# Editing an antibody Fv against molybdopterin-guanine dinucleotide biosynthesis protein A

The target is bacterial molybdopterin-guanine dinucleotide biosynthesis protein A, or possibly one domain of it. Its site consists mostly of loops and strands, with a little helix, and mixes charged side chains with nonpolar ones. All structures and binding outcomes here are computed predictions, not laboratory measurements.

Target sequence: MHRDVVQVTTVDGFKLHLRFQDGAEGEVDCSSLLSFKGVFAPLKDPAEFAKVRVNPELGTICWPNGADICPDVLYSRVTGAPLPGTH

Starting binder: VH: EVQLVQSGAEVKKPGASVKVSCKASGYTFSTGVTHWVRQAPGQGLEWIGGIIISYDRTKYRQKFQGRVTMTADTSTSTVYMELSSLRSEDTAVYYCARLYFFFSGGQWIFIIDVWGQGTLVTVSS VL: DVQVTQSPSSLSASVGDRVTITCRSSQSIDDSDGYSSLSWYLHKPGKAPQLLIYEISSRASGVPDRFSGSGSGTDFTLTISSLQPEDFATYYCMQQYLRTRTFGQGTKVEIK

Predicted complex (target, then binder):
């Protein structure tokens, strides 16, 4: 099953609105999803967080420093669908 | 140094399958993306598809959909491409290649920068 | 599917000549959105392809200044300003859109 992110926009704080290829959409609060450690630590700065974009090769959101989030995790958060057993 | 080393040449009959391996070294394999490209005799390069290893996601050119399968084994840092229902027009040199990507000028840049040496697959009766 | 057509299919040239190869895509390329790009490869028999130009006009690492790329929309050009002995090869443009890739049919550059 391909659960690709095709659009991302910054909403408020550390929230993102996502749209998936299958038409699902909704918000994810990255402050509840991420611990902001490692490659995510710079993203505590709202200006850096707002630089998020879709990486179409990965089918998910990425930040310029290479941080990304598994698209199945994002899809599960938006839709309530269970995670596949591989991420 | 980044390297891709492919399995050796294959001779197959029409209707058979072939599985070509591509062993990677010199980069983090588990987060990599590998593409496959072929060249039939006297023809140009033809993109077949690619695999995102960390997410186990594939994309294939439409003409290969249903005949091609790409898989990865992270324990051996190896990508496989299997092509089934072989025909004589599938005779070609098959290349694996690494996609490298980086952020520059406000956007993601995607390049295919390192290639395997190629694997000749000959389909003949 | 995107169609990518190169012109000419072959050419003969001498060392020192200026060589121009064109590439036309059936789909307009807007590389500012990060979803599409145009690149150029060099391929010699018995060797793997080699990246020359990415993102229309950026030279890959180690590629000499005599190689340049330009273009927009559907029309793109690779220029070799002064052909060298090592430049006799087949050249391919490749269009990338999202995760798909389409090569042109190739342009063979031969010694005159």
């Amino acid at each position: 099953m391909h659960r690709d992110v095709v659009q991302v926009t910054t909403v408020d704080g550390f929230k993102l609105h996502l749209r998936f290829q299958d038409g699902a959409e909704g918000e994810v609060d990255c402050s509840s999803l991420l611990s902001f450690k490692g490659v995510f630590a710079p993203l505590k700065d709202p200006a850096e967080f707002a630089k998020v974009r879709v990486n179409p090769e990965l089918g998910t959101i990425c930040w310029p420093n290479g941080a990304d989030i598994c698209p199945d995790v994002l899809y599960s958060r938006v839709t309530g669908a269970p995670l596949p057993g591989t991420h | 140094e980044v390297q891709l080393v492919q399995s050796g040449a294959e001779v197959k009959k029409p209707g058979a399958s072939v599985k070509v391996s591509c062993k990677a070294s010199g980069y983090t394999f588990s987060t990599g993306v590998t593409h496959w490209v072929r060249q039939a005799p006297g023809q140009g390069l033809e993109w077949i598809g690619g695999i995102i290893i960390s997410y186990d996601r594939t994309k294939y050119r439409q003409k290969f959909q249903g005949r091609v399968t790409m898989t990865a084994d992270t324990s051996t840092s190896t990508v496989y491409m299997e092509l089934s229902s072989l025909r004589s027009e599938d005779t070609a040199v098959y290349y694996c290649a690494r996609l490298y990507f980086f952020f520059s000028g406000g956007q993601w840049i995607f390049i295919i920068d390192v290639w395997g040496q190629g694997t000749l697959v000959t389909v003949s009766s | 599917d995107v169609q990518v057509t190169q012109s000419p299919s072959s050419l003969s040239a001498s060392v020192g000549d200026r060589v121009t190869i064109t590439c036309r895509s059936s789909q307009s390329i807007d590389d500012s959105d990060g979803y599409s790009s145009l690149s150029w490869y060099l391929h010699k028999p018995g060797k793997a392809p080699q990246l020359l130009i990415y993102e229309i006009s950026s030279r890959a690492s180690g590629v000499p200044d005599r190689f340049s790329g330009s273009g927009s929309g559907t029309d793109f050009t690779l220029t070799i300003s002064s052909l060298q002995p090592e430049d006799f090869a087949t050249y391919y443009c490749m269009q990338q859109y999202l995760r798909t890739r389409t090569f042109g049919q190739g342009t063979k550059v031969e010694i005159k």

Binder residues are marked VH or VL, and numbering runs sequentially along each chain. At the start, target E57 meets both antibody chains, its neighbors P56 and L58 offer nonpolar surface, and target D4 and D72 pair with binder arginines.

## VH R57W and VH L99Y

We begin with two VH edits, R to W at position 57 and L to Y at position 99. The arginine forms salt bridges with target D4 and D72 and rests against P71, while the leucine touches target E57.

Compared with the starting design, this mutant is predicted to bind worse, and both edits are dropped. It cannot be placed reliably on the target, so there are no new contacts to read. Either bulky ring might crowd the interface, but their effects cannot be separated.

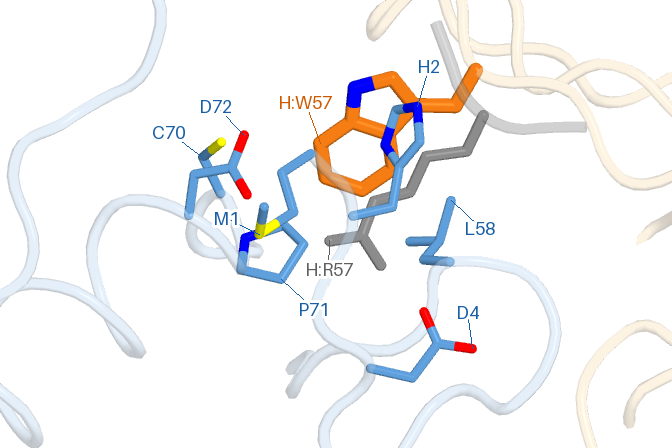
VH R57W near target D4, P71 and D72, with the old side chain gray, the new one orange and target residues blue. These views use one predicted model apiece and draw its polar contacts as dashes; some don't hold up in repeat predictions, and the text doesn't count them.

## VL Y35I

This edit is Y to I at position 35 of VL, where the tyrosine in CDR-L1 lies against target P56.

Predicted binding is on par with the starting design, so tyrosine stays. Isoleucine makes no lasting contact with the target, which suggests that the ring's packing contributes little here.

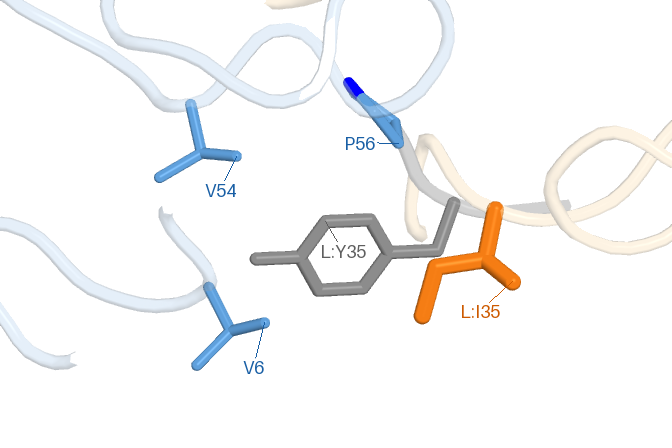
VL Y35I with target V6, V54 and P56.

## VH F101M

In CDR-H3, the edit is F to M at position 101 of VH. The phenylalanine contacts target L58.

The methionine form is predicted to grip the target far more tightly and becomes the best design so far. Methionine still meets target L58. Elsewhere, VH W108 gains contact with target G66, and VL Y35 hydrogen-bonds to the backbone of target V6. Removing a rigid ring may let the surrounding loops settle more comfortably.

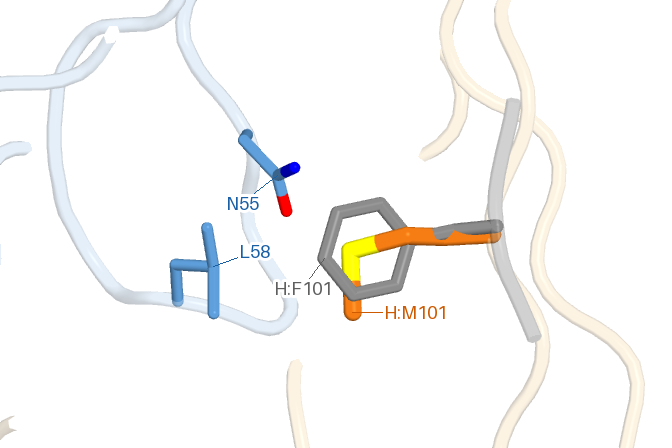
VH F101M with target N55 and L58.

## VH F110N

Next comes F to N at position 110 of VH, whose ring lies across target N55, P56 and E57.

The edit leaves the modelled hold tighter than in the best design so far, and it is carried forward. Asparagine hydrogen-bonds to target N55 and still touches E57. VH Y55 and W108 gain hydrogen bonds to the target backbone at C70 and C62 respectively, although VH W108 leaves target G66. A smaller side chain plausibly fits better, so the benefit need not come from asparagine's own hydrogen bond.

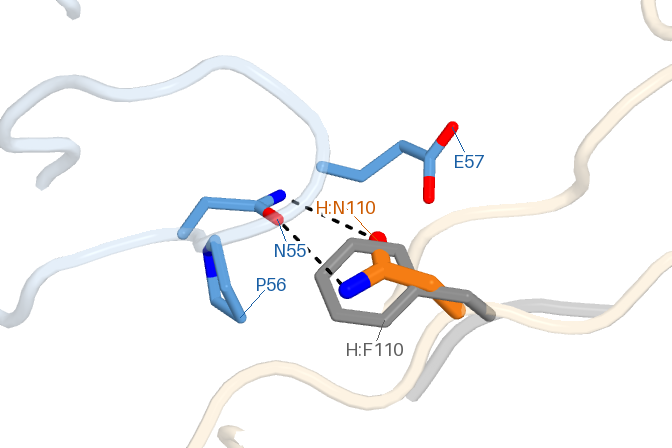
VH F110N with target N55, P56 and E57.

## VL R99Y

Consider R to Y at position 99 of VL. This CDR-L3 arginine forms a salt bridge with target D4 and leans on E57.

Set against the best design so far, the mutant's predicted binding is equivalent, and arginine is retained. Tyrosine only grazes target M1, D4, P56 and E57. However, VH K59 now pairs with target D4, perhaps making up for the lost bridge.

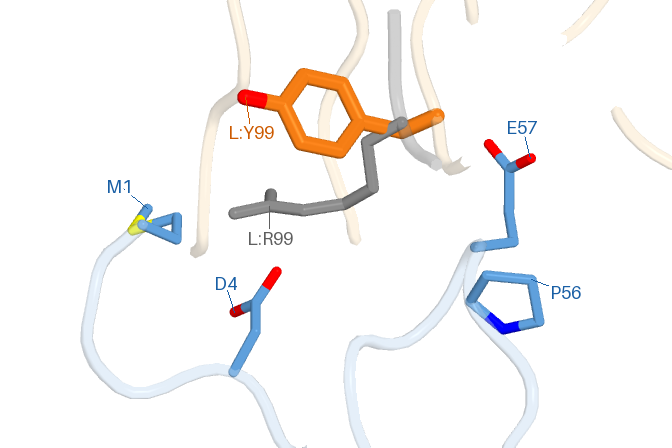
VL R99Y with target M1, D4, P56 and E57.

## VH R57V

Here the edit is R to V at position 57 of VH. In the best design so far, this arginine pairs with target D4 and touches P71.

In summary, predicted binding moves neither way, and the edit is not kept. Valine has no consistent target contact. VH Y55 trades its backbone bond at target C70 for packing against T60, and VH W108 regains target G66. The arginine appears dispensable here, so its loss alone may not explain the first mutant.

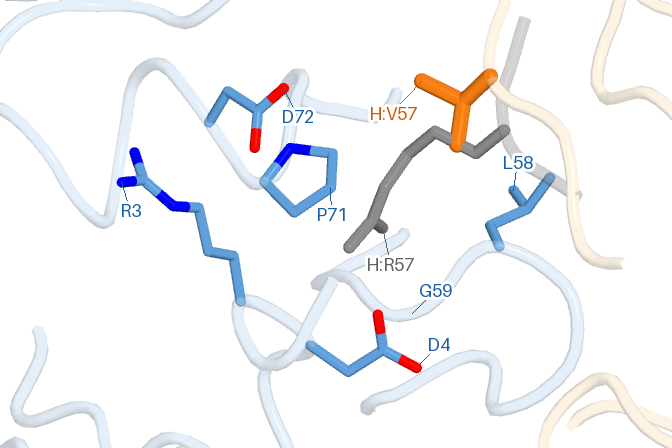
VH R57V with target D4, P71 and D72.

## VH L99V and VL Q96R

This mutant combines L to V at position 99 of VH with Q to R at position 96 of VL. The leucine sits against target E57, which the glutamine hardly reaches.

The pair is expected to make the binder superior to the best design so far, and both edits are kept. Valine maintains contact with target E57, while arginine lies against target P56. The hydrogen bond to the backbone of target V6 passes from VL Y35 to VL S32. Reduced bulk, added packing or positive charge near target E57 could each help, but neither edit can be credited alone.

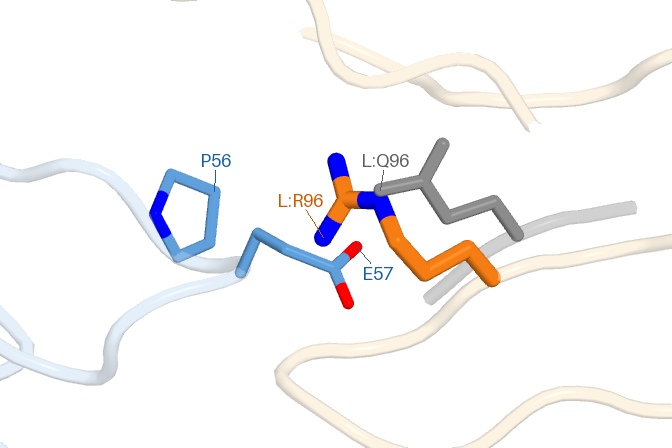
VL Q96R with target P56 and E57.

## VH F103W

Now take F to W at position 103 of VH, where the ring contacts target R53 and P64.

The tryptophan form is predicted to grip about as tightly as the best design so far, so phenylalanine stays. Tryptophan touches the same two residues, while VL S32 loses its bond to target V6. The larger ring apparently finds nothing more to cover.

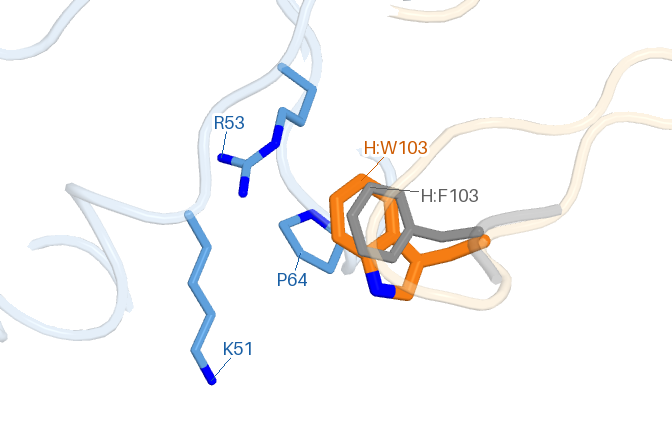
VH F103W with target K51, R53 and P64.

## VH I52T and VL R101H

The edits are I to T at position 52 of VH and R to H at position 101 of VL. The isoleucine contacts target L58, and the arginine forms a salt bridge with target E57.

Together they leave the computed hold much as it was, and neither is adopted. Threonine merely brushes target E57 and L58. Histidine hydrogen-bonds to target E57, and VL R96 takes over the salt bridge, which may cushion the change. At target V6, packing by VL Y35 replaces the bond from VL S32.

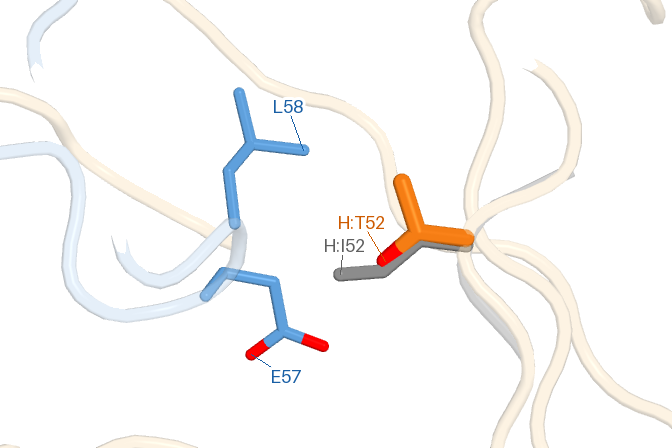
VH I52T with target E57 and L58.

## VH M101S

We return to CDR-H3 with M to S at position 101 of VH. The methionine now touches target E57 and L58.

Weighed against the best design so far, the mutant is predicted to bind equivalently, and methionine remains. Serine only skims target N55, while VH W108 adds contact with target W63. Since so small a residue suffices, the earlier gain here probably owes more to losing phenylalanine than to methionine's packing.

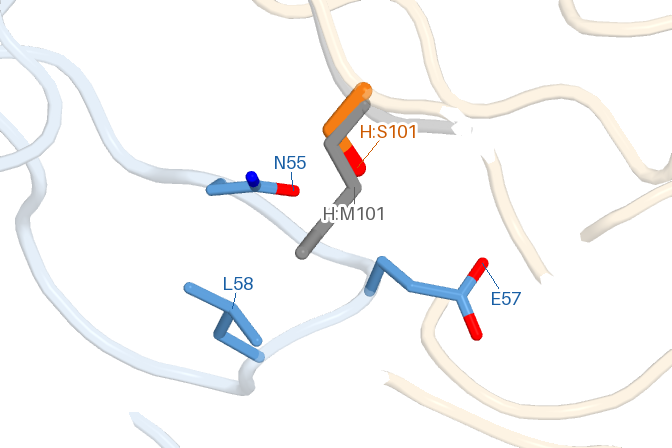
VH M101S with target N55, E57 and L58.

## VL S32K

In CDR-L1, the edit is S to K at position 32 of VL. The serine hydrogen-bonds to the backbone of target V6.

Overall, predicted binding shows no clear shift, so serine is retained. Lysine finds no stable partner on the target, but VL Y35 now touches target V6 and bonds to its backbone. The two VL positions seem able to substitute for each other.

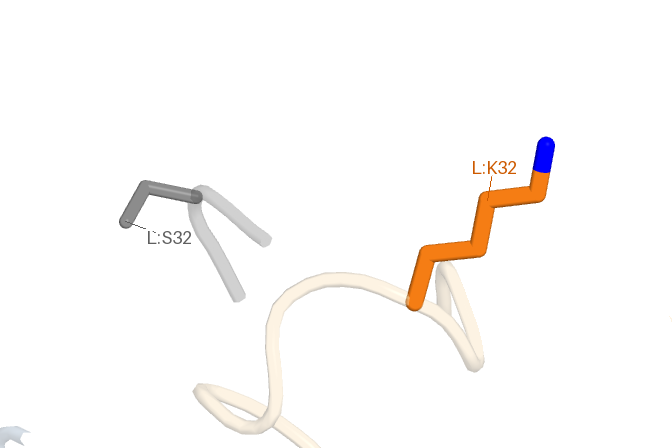
VL S32K with the old binder laid onto the new pose and no target residue close enough to be drawn.

## VH W108Y

This edit is W to Y at position 108 of VH. The tryptophan spans target N55, C62, P64 and G66 and hydrogen-bonds to the backbone of C62.

In predicted binding, the mutant is inferior to the best design so far, and tryptophan stays. Tyrosine contacts target R53, N55 and C62 and bonds to the backbone of target W63 instead. Its smaller ring gives up target P64 and G66, suggesting that this patch favors the breadth and hydrogen-bond geometry of an indole.

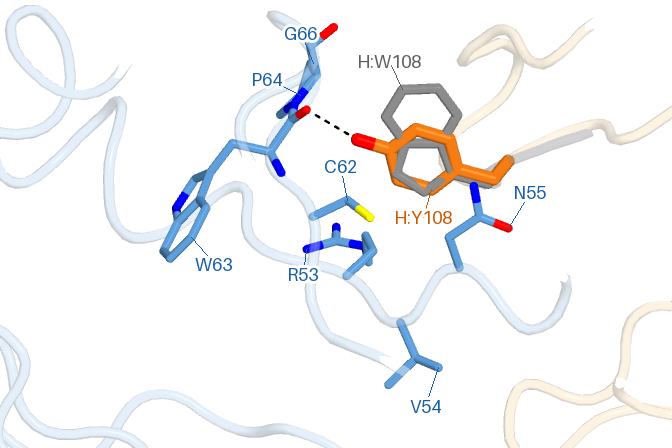
VH W108Y with target R53, N55, C62, W63, P64 and G66.

## VH G106D

Next is G to D at position 106 of VH. The glycine's backbone hydrogen-bonds to target R53.

The aspartate form is expected to grip about as tightly as the best design so far and is set aside. It forms a salt bridge with target R53 in place of the backbone bond. Charged groups must shed water to pair, which may offset the attraction.

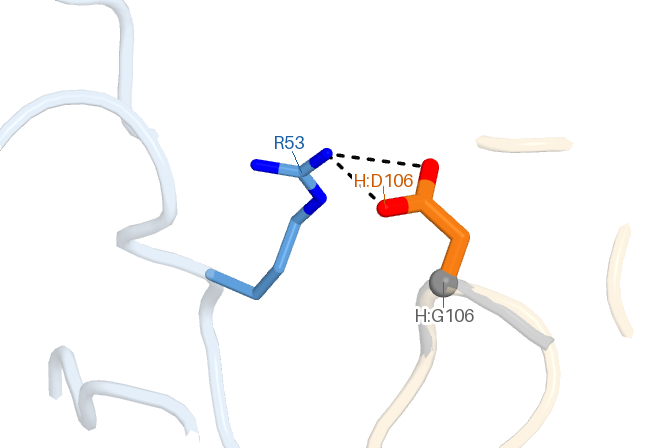
VH G106D with target R53.

## VH N110L

Here we examine N to L at position 110 of VH. The asparagine hydrogen-bonds to target N55 and touches E57.

The edit leaves the predicted hold essentially unchanged, so asparagine remains. Leucine rests against target P56 and E57 without that hydrogen bond. VL R96 loses target P56, and VL Y35 replaces VL S32 at target V6. With polar and nonpolar residues faring alike, being smaller than phenylalanine seems to matter most.

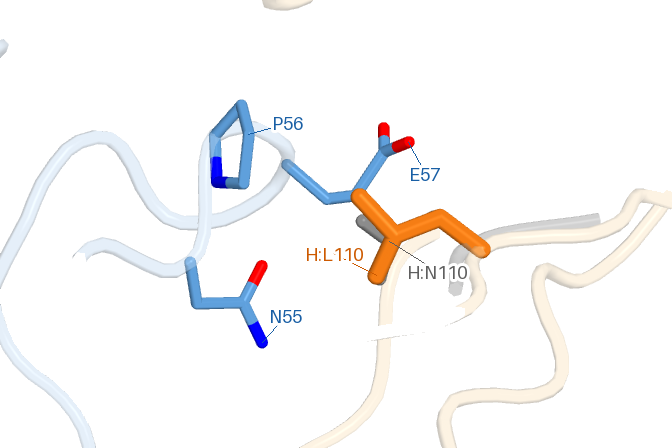
VH N110L with target N55, P56 and E57.

## VH I52V

In CDR-H2, the edit is I to V at position 52 of VH, where isoleucine sits against target L58.

Compared with the best design so far, computed binding is about equal, and isoleucine stays. Valine preserves the contact with target L58, so the extra carbon appears to add little.

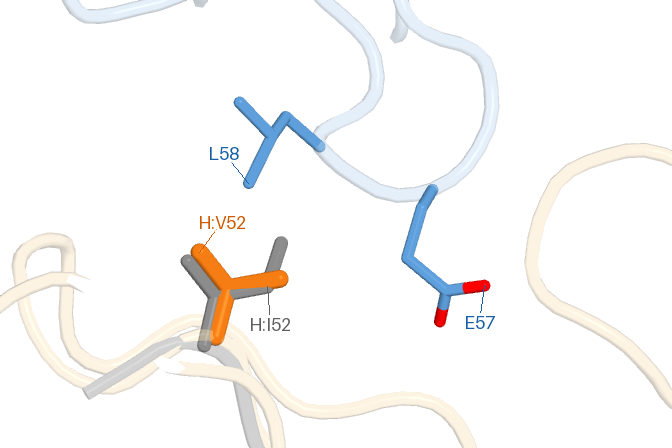
VH I52V with target E57 and L58.

## The design with VH L99V, F101M and F110N and VL Q96R

The best design overall carries these four edits and is predicted to bind far better than the start, with a confidently modelled interface.

Final binder: VH: EVQLVQSGAEVKKPGASVKVSCKASGYTFSTGVTHWVRQAPGQGLEWIGGIIISYDRTKYRQKFQGRVTMTADTSTSTVYMELSSLRSEDTAVYYCARVYMFFSGGQWINIIDVWGQGTLVTVSS VL: DVQVTQSPSSLSASVGDRVTITCRSSQSIDDSDGYSSLSWYLHKPGKAPQLLIYEISSRASGVPDRFSGSGSGTDFTLTISSLQPEDFATYYCMQRYLRTRTFGQGTKVEIK

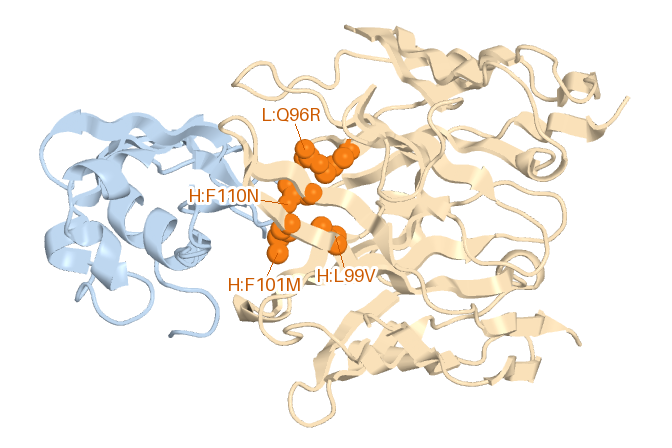
The whole final complex, with the target pale blue, the binder pale orange and side chains that differ from the start as orange spheres.

## What this target wants from a binder

The predictions favor an uncrowded fit around target N55 to L58. At VH 101, methionine is preferred to phenylalanine and serine does about as well as methionine. At VH 110, asparagine is preferred to phenylalanine and leucine matches it. Valine at VH 99 with arginine at VL 96 is favored as a pair. Target E57 also has polar partners, VH H35 and VL R101 in the final model.

Aromatic bulk is favored at VH 108, where tryptophan covers target C62, P64 and G66. VH Y55 engages target D68, C70 and P71, although no mutant tests its importance. VH 103 accepts phenylalanine or tryptophan, and VH 52 accepts modest branched side chains. The salt bridges to target D4 appear individually replaceable, and adding one to target R53 brings no predicted gain.

The predictions argue against phenylalanine at VH 101 or 110, against combining tryptophan at VH 57 with tyrosine at VH 99, and against shrinking VH W108 to tyrosine.